# Side-chain substitutions in a minibinder against a YCII-related domain

The surface covered by the binder lay on a YCII-related domain-containing protein, where strands met neighboring loops and helices. The starting design was a helical minibinder of 65 residues. All structures and binding outcomes described here were predicted by modeling, and none was measured.

Target sequence: MTQSFFLIQYVQTGSNALREEKRGEHIAYRKGLGEALALAGPLLDDEGRPVGSVIILAAGSKADADRLATGDPFVEAGLLALESIKPMRIAAMVPPRP

Starting binder sequence: MSEEEILRRLLRRGRRAYRRARRAGRISEEELRRLLRQFRANYKHAGNVELFRRATSIFIRRLLQ

Co-folded model of the target and the binder:
Amino acid sequence: MTQSFFLIQYVQTGSNALREEKRGEHIAYRKGLGEALALAGPLLDDEGRPVGSVIILAAGSKADADRLATGDPFVEAGLLALESIKPMRIAAMVPPRP
Amino acid sequence: MSEEEILRRLLRRGRRAYRRARRAGRISEEELRRLLRQFRANYKHAGNVELFRRATSIFIRRLLQ
Repeated sequence: MTQSFFLIQYVQTGSNALREEKRGEHIAYRKGLGEALALAGPLLDDEGRPVGSVIILAAGSKADADRLATGDPFVEAGLLALESIKPMRIAAMVPPRP
Repeated sequence: MSEEEILRRLLRRGRRAYRRARRAGRISEEELRRLLRQFRANYKHAGNVELFRRATSIFIRRLLQ
């Protein structure tokens, strides 16, 4: 069995001030995911302001992906709510350039 | 109706769904407590009514799994 990936989308339900307050804890959480985290980033509105988040996460099951995704300090603090988890395959990926 | 009253109605809706899920026994007590804690945090930090309405819908959907 090969590794499974899950596309996880969150809606931001709290303020950007709360987002900044919890940013350090969130970064530590992401670092702790290690190699399981294939992609992460804020979702933005047309003015570039955060309205949510997305990650692509390697996990053994949808239930494991759910547990890992909702263990985010942003979710625990009420800043984000989990909108969806979808299994996916990664066909192509190019890292962002500076 | 004021935004505060709408938020309180949504909170009550979520709490009713929580009690129903608890009686049904399909979700562990640990997961129920975790979901409720997150819902309360969503209420405390709600940016506006529409965002908390989405959070409430998400919470209820997760309770029905």

Each mutant carried one substitution in the binder and was compared with the best design so far, from which it was made.

## 1. A46F

A46F was predicted to be damaging. Binder Ala46, in the loop between helices 2 and 3, had only grazed target Thr13. With phenylalanine there, the model could not place the binder reliably, perhaps because the loop could not accommodate a ring. Alanine was retained.

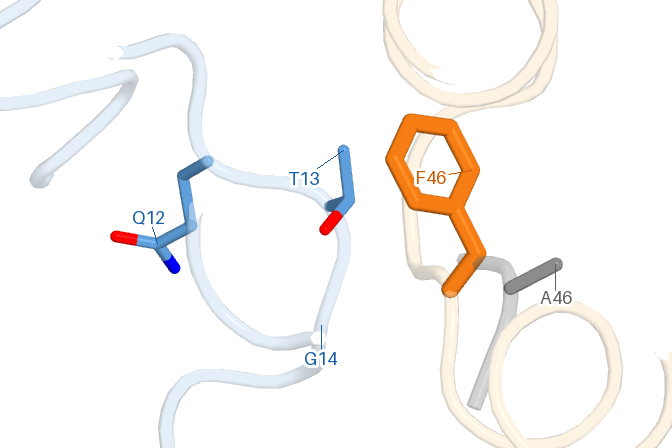
A46F near target Gln12, Thr13 and Gly14, with the old side chain in gray, the new one in orange and target residues in blue. Throughout, dashed lines are the polar contacts of just the one model drawn; only those that persist from model to model count as bonds in the text.

## 2. H45V

By the model, H45V was more likely to bind. In binder helix 2, His45 had rested against target Leu18; valine kept that contact and added target Gly78. A compact, nonpolar side chain probably fitted better between a leucine and the exposed backbone of a glycine. The substitution was carried forward.

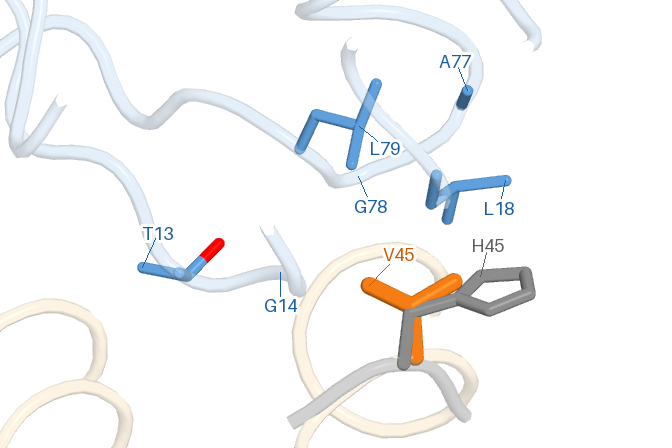
H45V among target residues including Leu18, Gly78 and Leu79.

## 3. G47A

G47A was predicted to stabilize the complex greatly. Gly47, in the binder's loop, had scarcely reached target Thr13, whereas alanine formed a backbone-to-backbone hydrogen bond with it and lay against target Gly14. The methyl group may have steadied the loop in a shape suited to this pairing.

Elsewhere, binder Asn42 lost its hydrogen bond to Thr13, while target Arg67 gained a salt bridge with binder Glu30 but came near the like charge of binder Arg34. Ala47 joined Val45 in the best design so far.

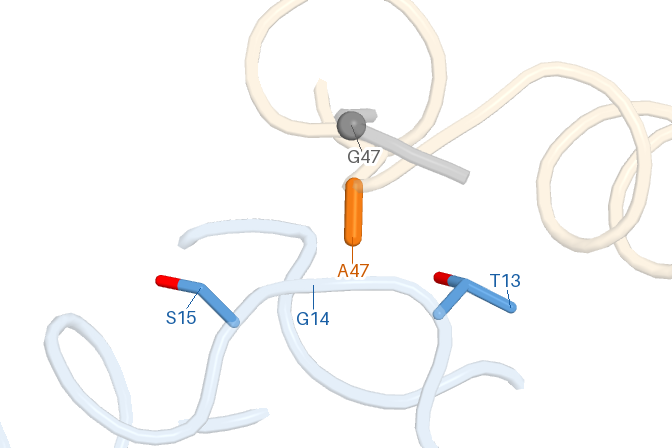
G47A beside target Thr13, Gly14 and Ser15.

## 4. R54Y

R54Y was predicted to be tolerated, with no clear gain. Arg54, in binder helix 3, had lain against target Val11 and formed a salt bridge with target Glu83. Tyrosine touched both and hydrogen-bonded to Glu83, although binder Ile58 lost contact with target Val11 and Ala81. The gains and losses apparently balanced, and arginine stayed.

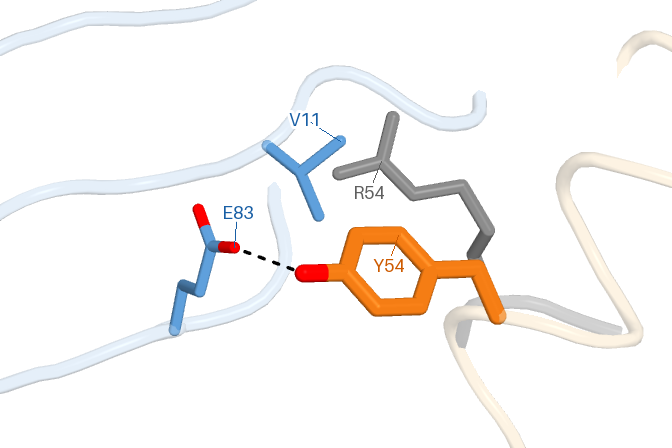
R54Y with target Val11 and Glu83.

## 5. E31R

The charge reversal E31R was computed to be favorable. Glu31, in binder helix 2, had sat close to the equally negative target Asp66, and arginine turned this repulsion into a salt bridge. That exchange seemingly outweighed the loss of the bridge between binder Glu30 and target Arg67. Arg31 was kept alongside Val45 and Ala47.

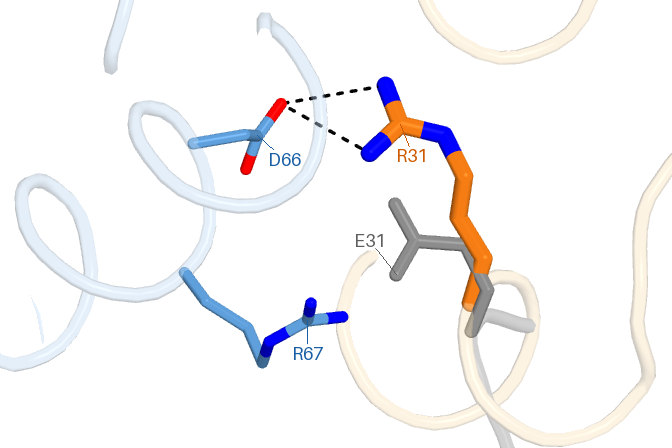
E31R next to target Asp66 and Arg67.

## 6. L51K

With L51K, the model made binding far less likely. Leu51, in binder helix 3, had covered target Thr13, and the lysine mutant had no dependable bound arrangement. A charge was probably a poor replacement for a nonpolar surface at this sheltered contact. The mutant was discarded.

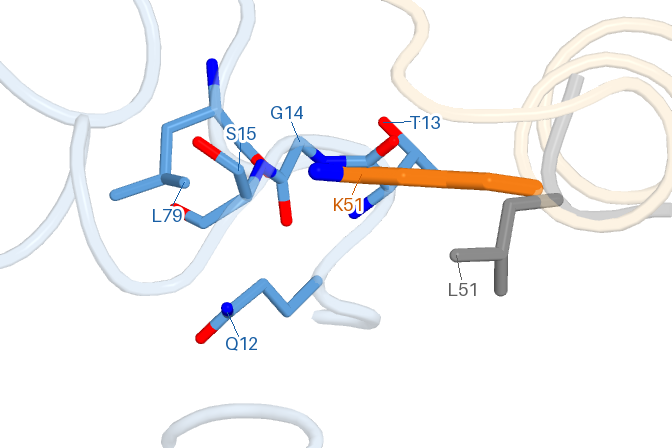
L51K, laid onto the earlier design's pose, near target Thr13, Gly14 and Leu79.

## 7. Y18M

Y18M was computed to be unfavorable and was not kept. At this site in binder helix 1, neither tyrosine nor methionine made lasting contact with the target. Binder Asn42 gained contacts with target Thr13 and Gly78, while binder Ala55 drew away from Thr13. The contacts left the result unexplained, although tyrosine may have supported the binder's own fold.

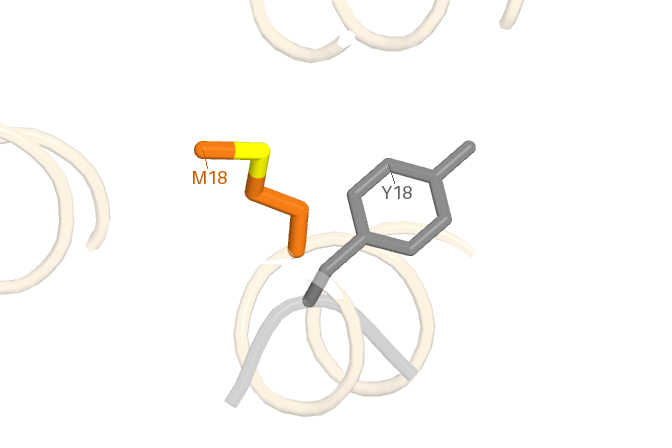
Y18M, with no target residue close enough to be drawn.

## 8. R61F

R61F left predicted binding essentially unchanged. Arg61, in binder helix 3, had donated a hydrogen bond to the backbone of target Glu83, whereas phenylalanine made no persistent contact. The bond therefore seemed to contribute little. With nothing gained, arginine remained.

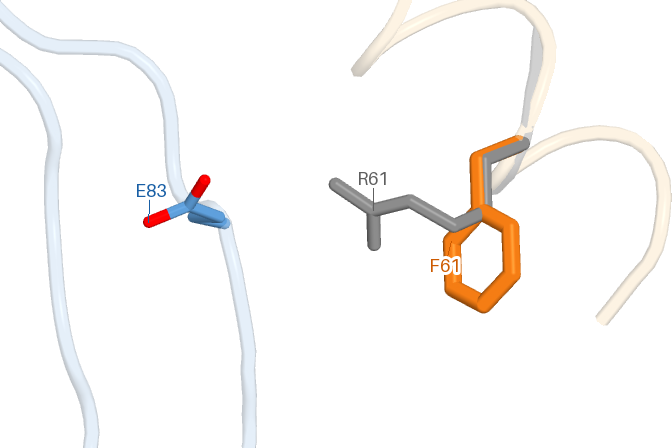
R61F and target Glu83.

## 9. A47S

A47S was predicted to destabilize the complex. In the binder's loop, serine preserved alanine's contacts with target Thr13 and Gly14, and also touched target Ser15 and hydrogen-bonded to its backbone. However, binder Ala55 lost target Thr13, and binder Ile58 lost target Ala81. The new polar contact may have come at the expense of the seating of helix 3, and alanine was retained.

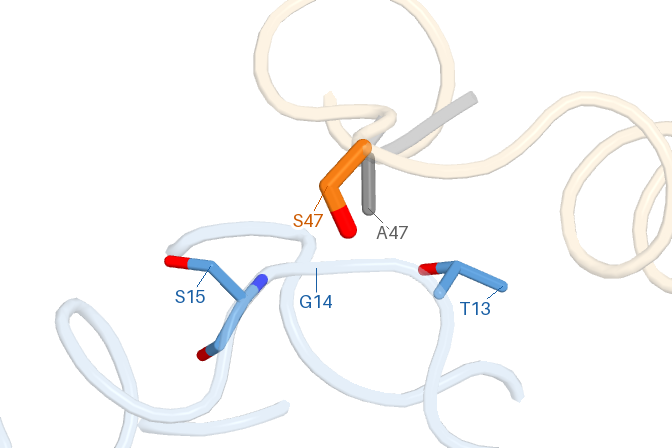
A47S beside target Thr13, Gly14 and Ser15.

## 10. I58N

I58N was predicted to be severely damaging. From binder helix 3, Ile58 had spanned target Val11, Ala81 and Glu83; asparagine reached only Glu83. Among other shifts, binder Arg54 lost its salt bridge to Glu83 and binder Ala55 its contact with target Thr13. A polar amide was presumably ill suited to the nonpolar patch on these strands, and the mutant was dropped.

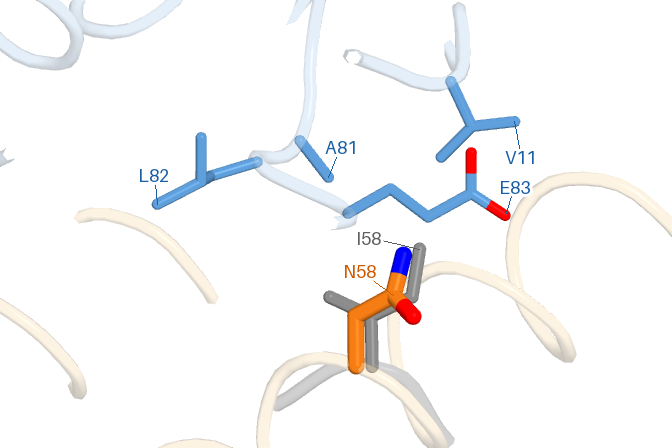
I58N facing target Val11, Ala81, Leu82 and Glu83.

## 11. R62T

The R62T mutant was less likely to bind, by the model. Arg62, in binder helix 3, had formed a salt bridge with target Asp66 and leaned against target Leu82. Threonine, short and uncharged, maintained neither interaction, which probably explained the decline. Arginine was kept.

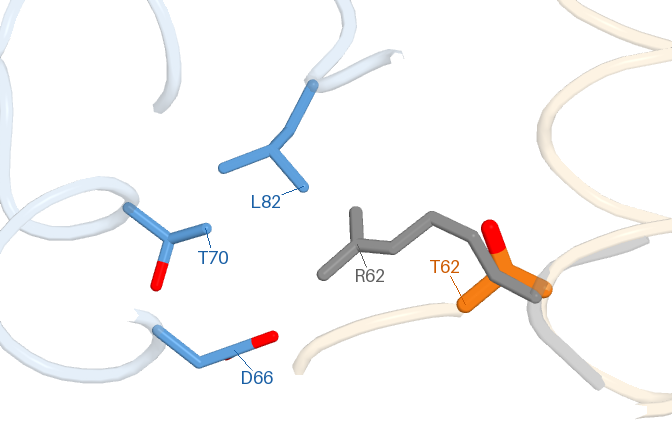
R62T with target Asp66, Thr70 and Leu82.

## 12. R62K

R62K was computed to be strongly unfavorable. Lysine preserved the binder's charge, but traded the Asp66 salt bridge and the nonpolar contact with target Leu82 for a hydrogen bond to the Leu82 backbone. Helix 2 also shifted: binder Arg34 and Gln38 lost target Thr70, and binder Asn42 switched a hydrogen bond from target Leu80 to Thr13. Together with the threonine result, this suggested that arginine's reach and shape mattered beyond its charge, and Arg62 stayed.

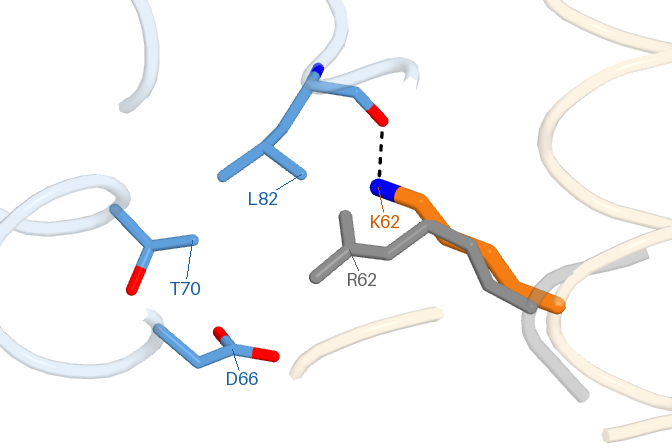
R62K with target Asp66, Thr70 and Leu82.

## 13. V45L

The model predicted marked destabilization for V45L. In binder helix 2, leucine kept valine's contacts with target Leu18 and Gly78 and added Leu79. Binder Arg37 and Gln38 engaged target Glu76, and binder Asn42 bonded to target Thr13 instead of Leu80, but Gln38 lost target Thr70 and binder Ala55 lost Thr13. Leucine, like the original histidine, may have been too large to let the binder settle. Valine remained.

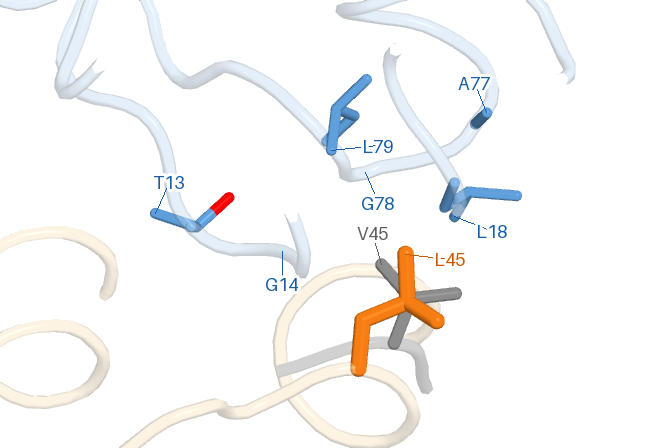
V45L among target residues including Leu18, Gly78 and Leu79.

## 14. A46V

A46V made binding much less likely in the model and was set aside. Ala46, in the binder's loop, had just brushed target Thr13, yet with valine no reliable complex emerged. Since phenylalanine had behaved similarly, the position probably allowed little bulk, although the contacts did not show why.

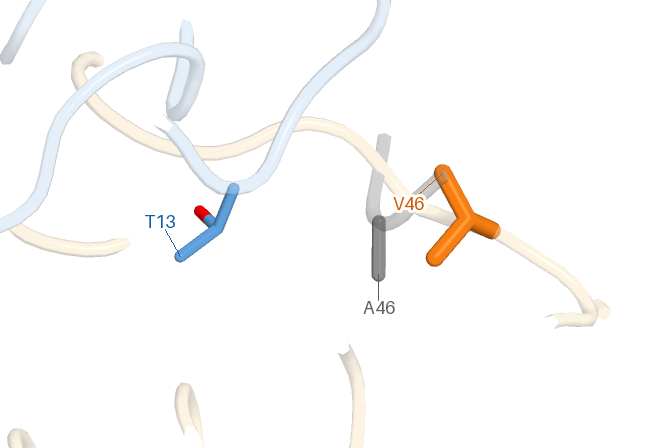
A46V, laid onto the earlier design's pose, near target Thr13.

## 15. R61T

R61T was computed to be roughly neutral and was not adopted. Threonine in binder helix 3 gave up arginine's hydrogen bond to the target Glu83 backbone and formed no stable replacement. As with phenylalanine, that bond appeared dispensable.

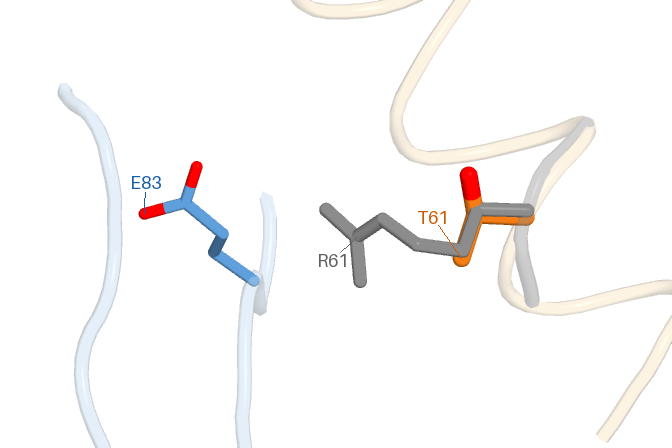
R61T and target Glu83.

## 16. A47R

A47R was predicted to be highly damaging, so alanine stayed. In the binder's loop, arginine retained the backbone bond with target Thr13 and the contact with Gly14. Binder Arg37 gained a salt bridge with target Glu76, but binder Gln38, Asn42 and Ala55 lost contacts with target Thr70, Leu80 and Thr13, respectively. As with serine, a side chain larger than a methyl group apparently disturbed the wider fit.

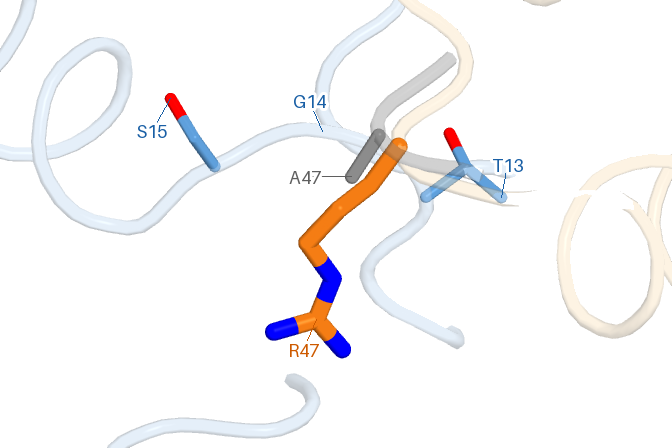
A47R beside target Thr13, Gly14 and Ser15.

## The final design and the preferences of the target

The best design overall was E31R+H45V+G47A. By the model, it was far more likely to bind than the starting design, and its interface was predicted with confidence.

Final binder sequence: MSEEEILRRLLRRGRRAYRRARRAGRISEERLRRLLRQFRANYKVAANVELFRRATSIFIRRLLQ

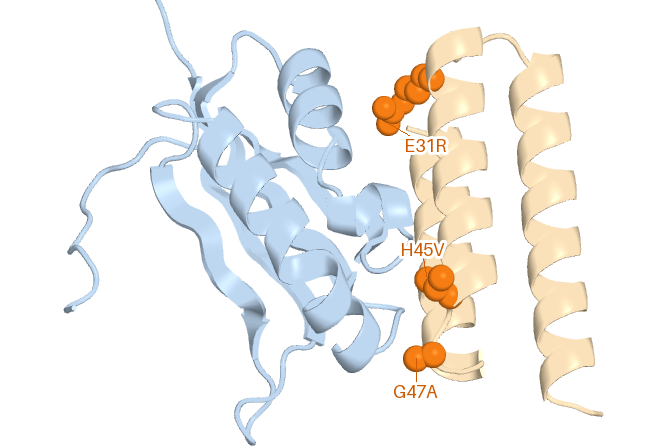
The whole final complex, with the target in pale blue, the binder in pale orange and the side chains that differ from the start as orange spheres.

The predictions favored a close fit around the target's Thr13 loop: alanine at binder positions 46 and 47, a compact valine at 45 and a nonpolar leucine at 51. They also favored a hydrophobic side chain at binder position 58, over target Val11 and Ala81, and arginines at 31 and 62, paired with target Asp66. Binder Arg34, Gln38, Asn42 and Ala55 completed the modeled interface but were never substituted. Position 54 accepted arginine or tyrosine, and 61 tolerated both replacements tried.

The predictions disfavored extra bulk at binder positions 45 to 47, charged or polar replacements at 51 and 58, an acidic residue facing target Asp66, and the replacement of binder Tyr18 or Arg62, the latter even by lysine. Added local contacts brought no predicted benefit when existing ones were lost elsewhere.